The binder covered a patch of bacterial peptide deformylase formed mainly by loops and helices, with charged side chains lying among nonpolar ones. This enzyme removes the formyl group from newly made proteins.

Target sequence: MPKRSTHGHTAHTAHLGHTLRTDAPTGAPRSDTFRALSLGKVLTHPDPRLQGASVELDPCARFVVALAELLVTTMRVSPACIGLAAPQIGEPSRVFCMDVTGHRQAQSCAGLVVMVNPKIVERRGHTRMREGCLSVPDLTGNVVRAREVVVEGYEPGTGKLLRVEADAMEARCLQHEIDHLDGMLFVDRVMYPERELFARKTYA

Starting nanobody sequence: QVQLVESGGGLVRTGGSLRLSCAASGSIFDAGHFKWYRQAPGLQREWIATIFGPDLTLYASSVEGRFTGSRENEETVYLYLNNLEPEDTAVYYCEVIDLIENESYWGQGTQVTVSS

Structure prediction before any mutation:
Amino acid sequence: MPKRSTHGHTAHTAHLGHTLRTDAPTGAPRSDTFRALSLGKVLTHPDPRLQGASVELDPCARFVVALAELLVTTMRVSPACIGLAAPQIGEPSRVFCMDVTGHRQAQSCAGLVVMVNPKIVERRGHTRMREGCLSVPDLTGNVVRAREVVVEGYEPGTGKLLRVEADAMEARCLQHEIDHLDGMLFVDRVMYPERELFARKTYA
Amino acid sequence: QVQLVESGGGLVRTGGSLRLSCAASGSIFDAGHFKWYRQAPGLQREWIATIFGPDLTLYASSVEGRFTGSRENEETVYLYLNNLEPEDTAVYYCEVIDLIENESYWGQGTQVTVSS
Repeated sequence: MPKRSTHGHTAHTAHLGHTLRTDAPTGAPRSDTFRALSLGKVLTHPDPRLQGASVELDPCARFVVALAELLVTTMRVSPACIGLAAPQIGEPSRVFCMDVTGHRQAQSCAGLVVMVNPKIVERRGHTRMREGCLSVPDLTGNVVRAREVVVEGYEPGTGKLLRVEADAMEARCLQHEIDHLDGMLFVDRVMYPERELFARKTYA
Repeated sequence: QVQLVESGGGLVRTGGSLRLSCAASGSIFDAGHFKWYRQAPGLQREWIATIFGPDLTLYASSVEGRFTGSRENEETVYLYLNNLEPEDTAVYYCEVIDLIENESYWGQGTQVTVSS
């Protein structure tokens, strides 16, 4: 839950990002889709693209490197954001980034993690914590996740196999971001929404 | 083990209505949530509604105001499709997410065809 240990209502900073617009510059080439953007526009519920399944990509493709850079840049400019998945910026690809460095609830910390085609290969334990998401700016909720996970995926560009063994906030963030690739928002994991799904202050 | 069966699809004229149902069998859980999707030929599957319980349903912007979800009980949900348009033609699927077992189950789909 990237916003639980910070102010949990800054999800809207992604609105500062540029969108893909074919009508903005006169005569713009089709190849400028990612070159014209320095930031992704973070989609918000109820946009149905947030709940579609994402497809695997060739980790060595140049498109994947460009997408990874876009994700990291968008994450870094979004206050309190420690993870971002490609479907959140309208790209249905199995790519995400995260970085729990400096988070007070982090124990394990691999620094910046960017993975293509990730999968959770081990899960241990359970823990409940409040989560929020840039794509669900009006709500937070208590979500049960595995306490520890092992995630494997591929490095953008090189295609090297990555393996991250994580606990605490890092494990939670990995599970949160991989859920996005499967079309799941944290609200889908709130067991008792009448008492564990909460409105945020800023929605009023 | 949960099995889901959608039903209620069919052929209907523009402006018509249908009621889809999704019935779960096998082990029943009270913490599960039902989701409705649709898939038109050649397109990606589109999320259209999440039914948490009797009092809370979330909708995609594409169907808000026309479609209504309801939960009859822990095993059965409905999706009421009103003011149907040819663009609503698709196979409609339900999914249930078993949060205790961390599993997702899908039905086989039910075809909705809207003629002009």

Residues are numbered sequentially along each chain, not by an antibody scheme. Every structure and binding outcome here came from computation, not experiment. At each step, a script made one or more swaps in the working design, the best binder so far.

## Step 1: L58G, L99F and N102T

Relative to the starting design, L58G, L99F and N102T made the predicted interaction much weaker. Binder L58 in CDR2 had rested on target H45. In CDR3, L99 had packed against target R189 and M191, and N102 had hydrogen-bonded to R189. The variant could not be placed reliably, no single swap could be blamed, and all were dropped.

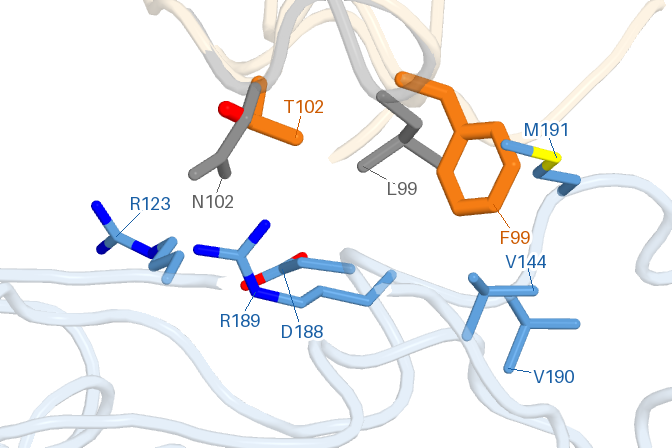
L99F and N102T near target R189 and M191, with the variant laid onto the earlier pose (old side chains gray, new ones orange, target residues blue). Throughout, dashed lines are the polar contacts of just the one model drawn; the text counts only contacts that most of the models share.

## Step 2: L56K and I100L

L56K with I100L was likely a major setback and was discarded. Binder L56 in CDR2 had only grazed target P193 and L197, and I100 in CDR3 had grazed M191. Such light contacts did not explain why the variant lacked a dependable pose.

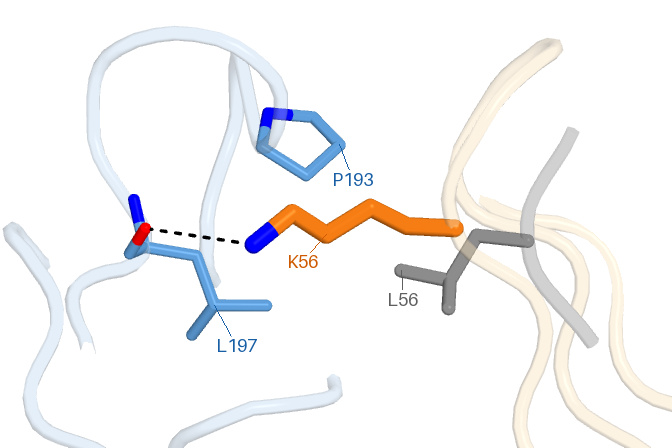
L56K beside target P193 and L197.

## Step 3: A31H, K35H and T50I

The A31H, K35H and T50I variant was expected to lose much of its affinity and was rejected. In CDR1, binder A31 had packed on target M191, while K35 had formed a salt bridge with D188 and hydrogen bonds to Q51 and the G183 backbone. T50 in CDR2 had brushed Q51 and D188. No credible pose emerged. Histidine, shorter than lysine and mostly neutral, probably could not sustain that network, although K35H was not tested alone.

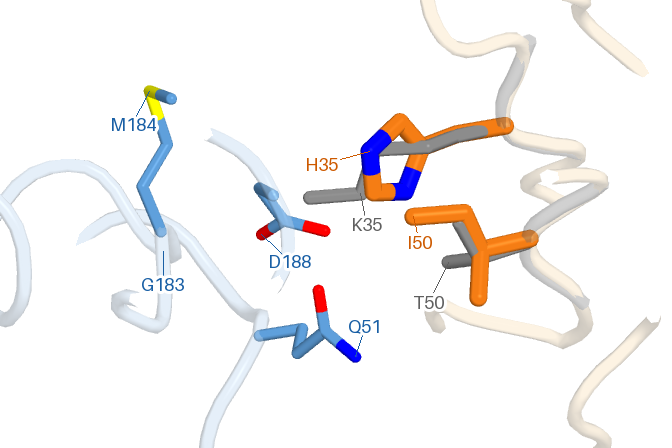
K35H and T50I near target Q51, G183 and D188, with the variant laid onto the earlier pose.

## Step 4: N102D

All told, the N102D variant was predicted to bind more strongly and became the working design. The CDR3 asparagine had hydrogen-bonded to target R189, whereas aspartate formed salt bridges with both R123 and R189. A negative charge of nearly the same shape apparently suited these arginines.

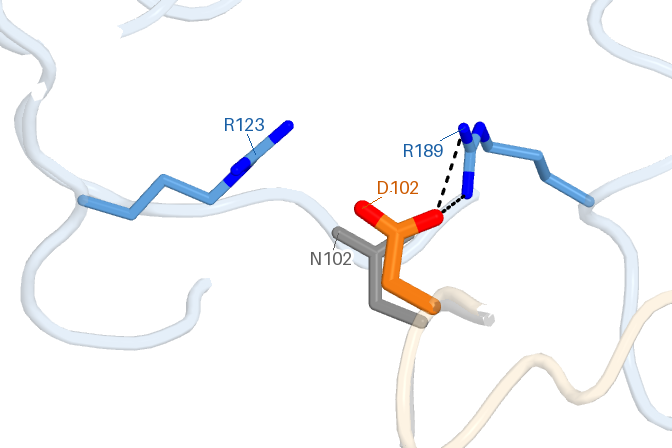
N102D with target R123 and R189.

## Step 5: P54S

For P54S, the predicted outcome was a loss of affinity, so proline stayed. Binder P54 in CDR2 had made no lasting contact, and serine packed against target E194. The added contact did not account for the decline.

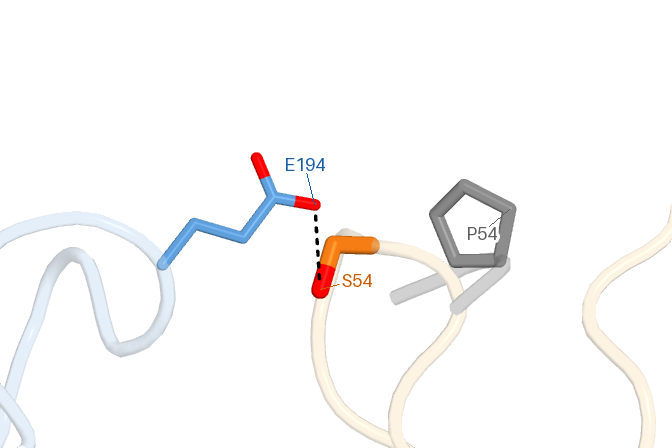
P54S beside target E194.

## Step 6: S104R

S104R yielded a binder modelled to grip the target more firmly, and the swap was kept. The CDR3 serine had made no consistent contact. Arginine hydrogen-bonded to the backbone of target D182 and lay against M184, suggesting that its length and polar tip brought more of the surface within reach.

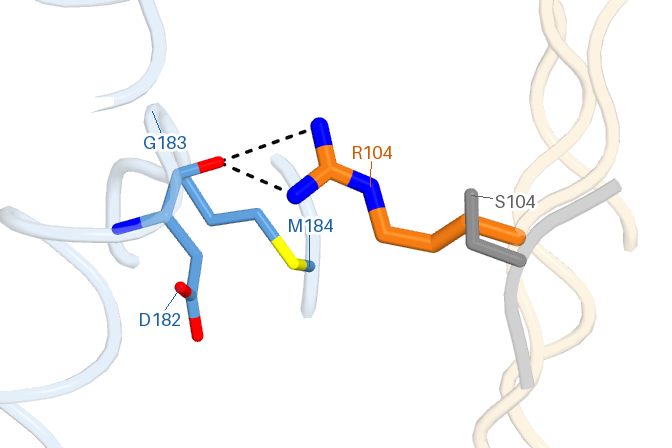
S104R with target D182, G183 and M184.

## Step 7: G53T

Relative to the working design, G53T made the predicted interaction neither stronger nor weaker and was not adopted. Threonine packed on target E194, where the CDR2 glycine had made no stable contact. There seemed to be room for the side chain but little benefit from it.

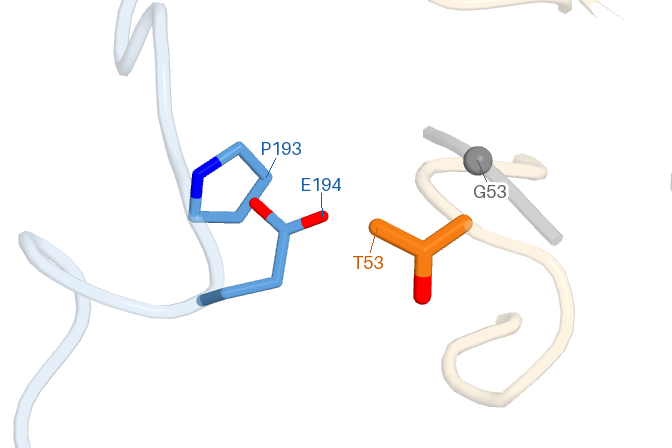
G53T near target P193 and E194.

## Step 8: I97E and L99F

I97E with L99F was likely a severe setback and was set aside. In CDR3, binder I97 had packed on target M184, and L99 on R189 and M191. The variant had no trustworthy pose. Glutamate may have put a charge against nonpolar M184, or phenylalanine may have been too bulky, but the effects could not be separated.

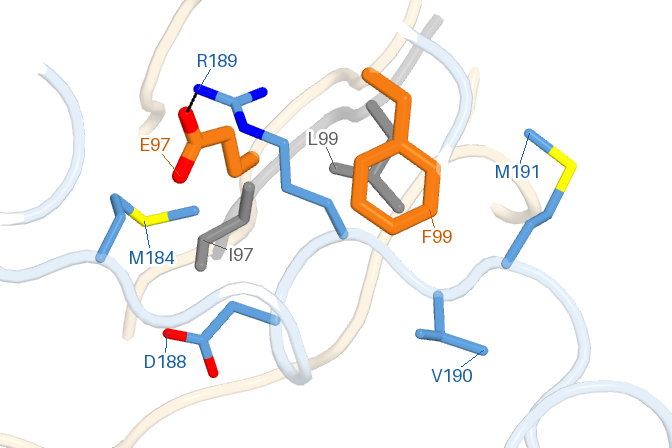
I97E and L99F near target M184, R189 and M191.

## Step 9: Y59R, L99T and R104I

The Y59R, L99T and R104I variant was expected to lose affinity sharply and was dropped. Binder Y59 in CDR2 had only skimmed target P46. Threonine offered less nonpolar surface than L99 had presented to target R189 and M191, and isoleucine could not make R104's hydrogen bond to the D182 backbone. Either change could have contributed, but the pose was too uncertain to tell.

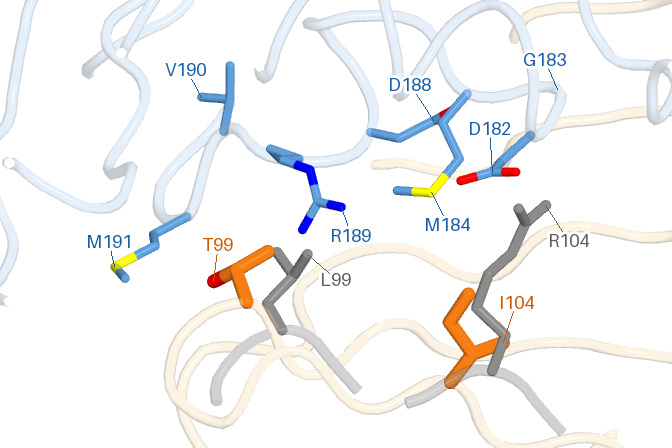
L99T and R104I near target D182, M184, R189 and M191.

## Step 10: L58F and E101L

All told, the L58F and E101L variant was computed to bind more strongly, and both swaps were carried forward. Binder L58 had packed only on target H45, while phenylalanine also reached L139 and V187. Position 101 in CDR3 made no sustained contact before or after. The broader nonpolar packing was a plausible cause, though neither swap was isolated.

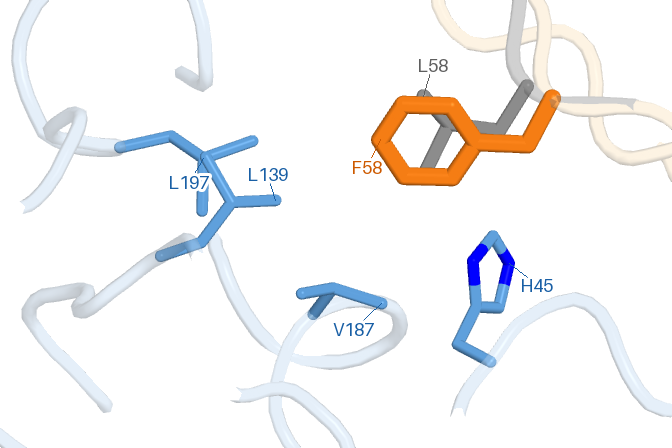
L58F with target H45, L139 and V187.

## Step 11: H33K

For H33K, the prediction was a large loss of affinity, and histidine was retained. Binder H33 in CDR1 had packed on target D188 and P193 and hydrogen-bonded to the V190 backbone. Lysine kept that bond and added packing and a backbone hydrogen bond at M191, but lost the D188 and P193 contacts. Binder K35 also stopped packing on D188. The ring's fit evidently mattered more than an extra hydrogen bond.

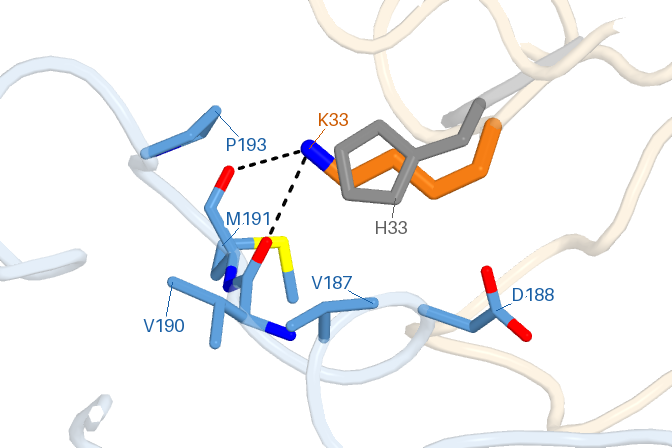
H33K among target D188, V190, M191 and P193.

## Step 12: F58Q

F58Q yielded a binder predicted to grip the target far less firmly and was rejected. Glutamine still packed on target H45 and gained a hydrogen bond to it, but gave up phenylalanine's contacts with L139 and V187. This patch appeared to favor nonpolar coverage over a polar bond.

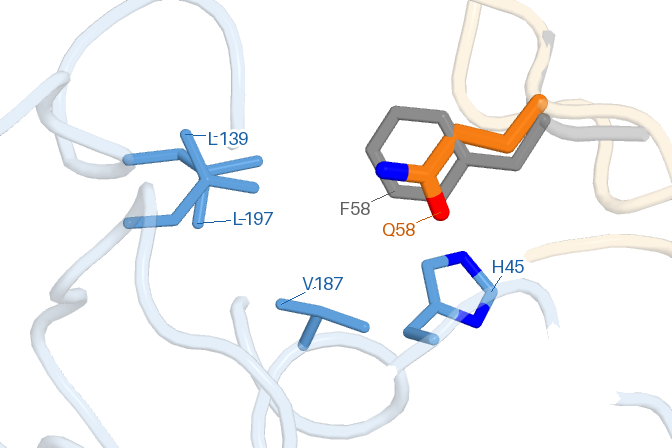
F58Q near target H45, L139 and V187.

## Step 13: A31I, G53T and P54S

Relative to the working design, A31I, G53T and P54S made the modelled interaction stronger, and all three were adopted. Binder I31 lost alanine's packing on target M191. Positions 53 and 54, previously without steady contacts, now lightly touched the target, T53 at M191 and P193, and S54 at P193 and E194. Binder K35 no longer packed on D188.

These contacts did not explain the gain. In earlier designs, G53T alone had been neutral and P54S unfavorable, so the result may have reflected A31I, the combination or the changed background.

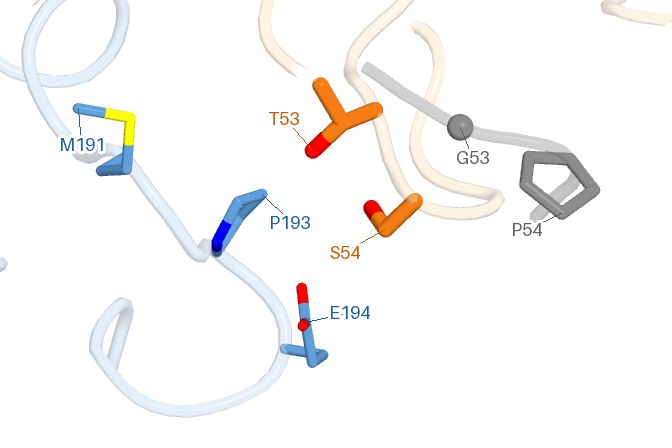
G53T and P54S near target M191, P193 and E194, with the old binder laid onto the new pose.

## Step 14: R104Y

R104Y was likely a setback, so arginine stayed. Tyrosine kept the packing on target M184 and reached G8 and R21, but the hydrogen bond to the D182 backbone disappeared and the binder shifted. The new packing seemingly did not make up for that bond.

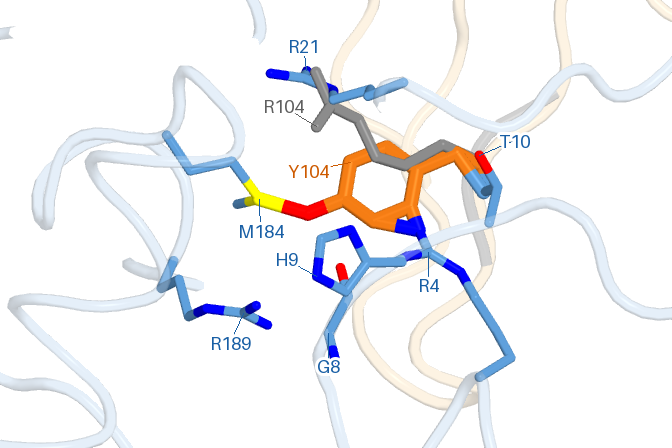
R104Y near target G8, R21 and M184, with the old binder laid onto the new pose.

## Step 15: H33P

The H33P variant was expected to lose affinity and was discarded. Proline still packed on target D188 but lost the P193 contact and, having no hydrogen-bond donor, the bond to the V190 backbone. Binder D30 gained packing on target M191, apparently too little to compensate.

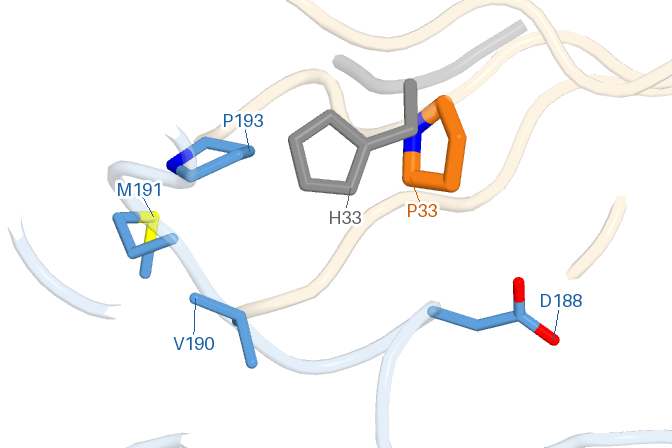
H33P near target D188, V190 and P193.

## Step 16: D55G, I100V and L101A

All told, the D55G, I100V and L101A variant was predicted to bind about as well as the working design, which was left unchanged. Binder positions 55 in CDR2 and 101 in CDR3 remained without steady contacts, and V100 grazed target M191 as isoleucine had. Binder I97 gained packing on target D188 while H33 lost it on P193, changes that may have offset each other.

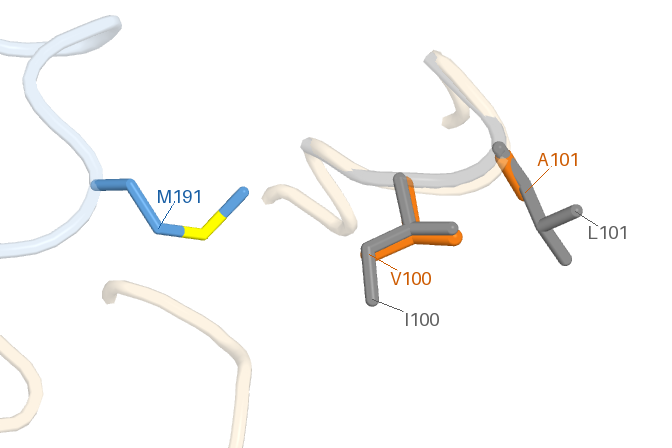
I100V and L101A near target M191.

## The final design

The best design came from step 13 and carried A31I, G53T, P54S, L58F, E101L, N102D and S104R. It was predicted to bind far more strongly than the starting nanobody, with a confidently modelled interface.

Final sequence: QVQLVESGGGLVRTGGSLRLSCAASGSIFDIGHFKWYRQAPGLQREWIATIFTSDLTFYASSVEGRFTGSRENEETVYLYLNNLEPEDTAVYYCEVIDLILDERYWGQGTQVTVSS

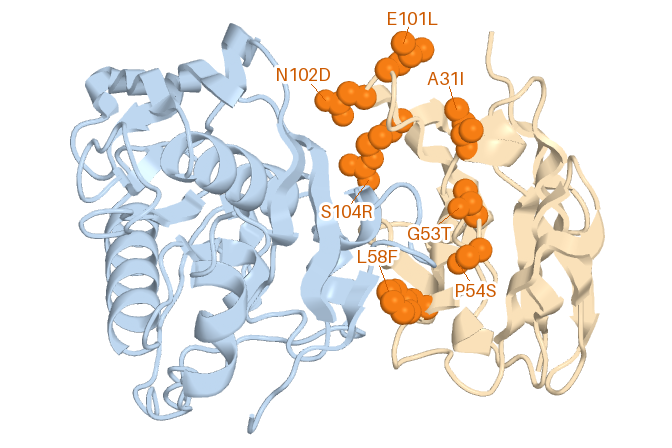
The final complex, with the target pale blue, the binder pale orange and side chains that differ from the start as orange spheres.

## What the target favored

The predictions favored an acidic side chain at binder position 102, facing target R189, and arginine at 104, reaching the D182 backbone and M184. They also favored histidine at 33, fitted against target D188, V190 and P193, and a large nonpolar ring at 58, covering H45 and V187.

Binder K35 paired with target D188, while the aliphatic I97 and L99 covered M184, R189 and M191. These three were changed only alongside other residues, always with large predicted losses, so keeping them was the cautious choice. Binder F52 on target V187 and P193, and framework residues including W47 around target H45, P46, P48 and Q51, completed the interface but were never varied.

The predictions argued against lysine or proline at binder position 33, glutamine at 58 and tyrosine at 104. Added contacts were a poor guide by themselves: a new hydrogen bond did not pay for lost packing at 33 or 58, nor new packing for a lost hydrogen bond at 104.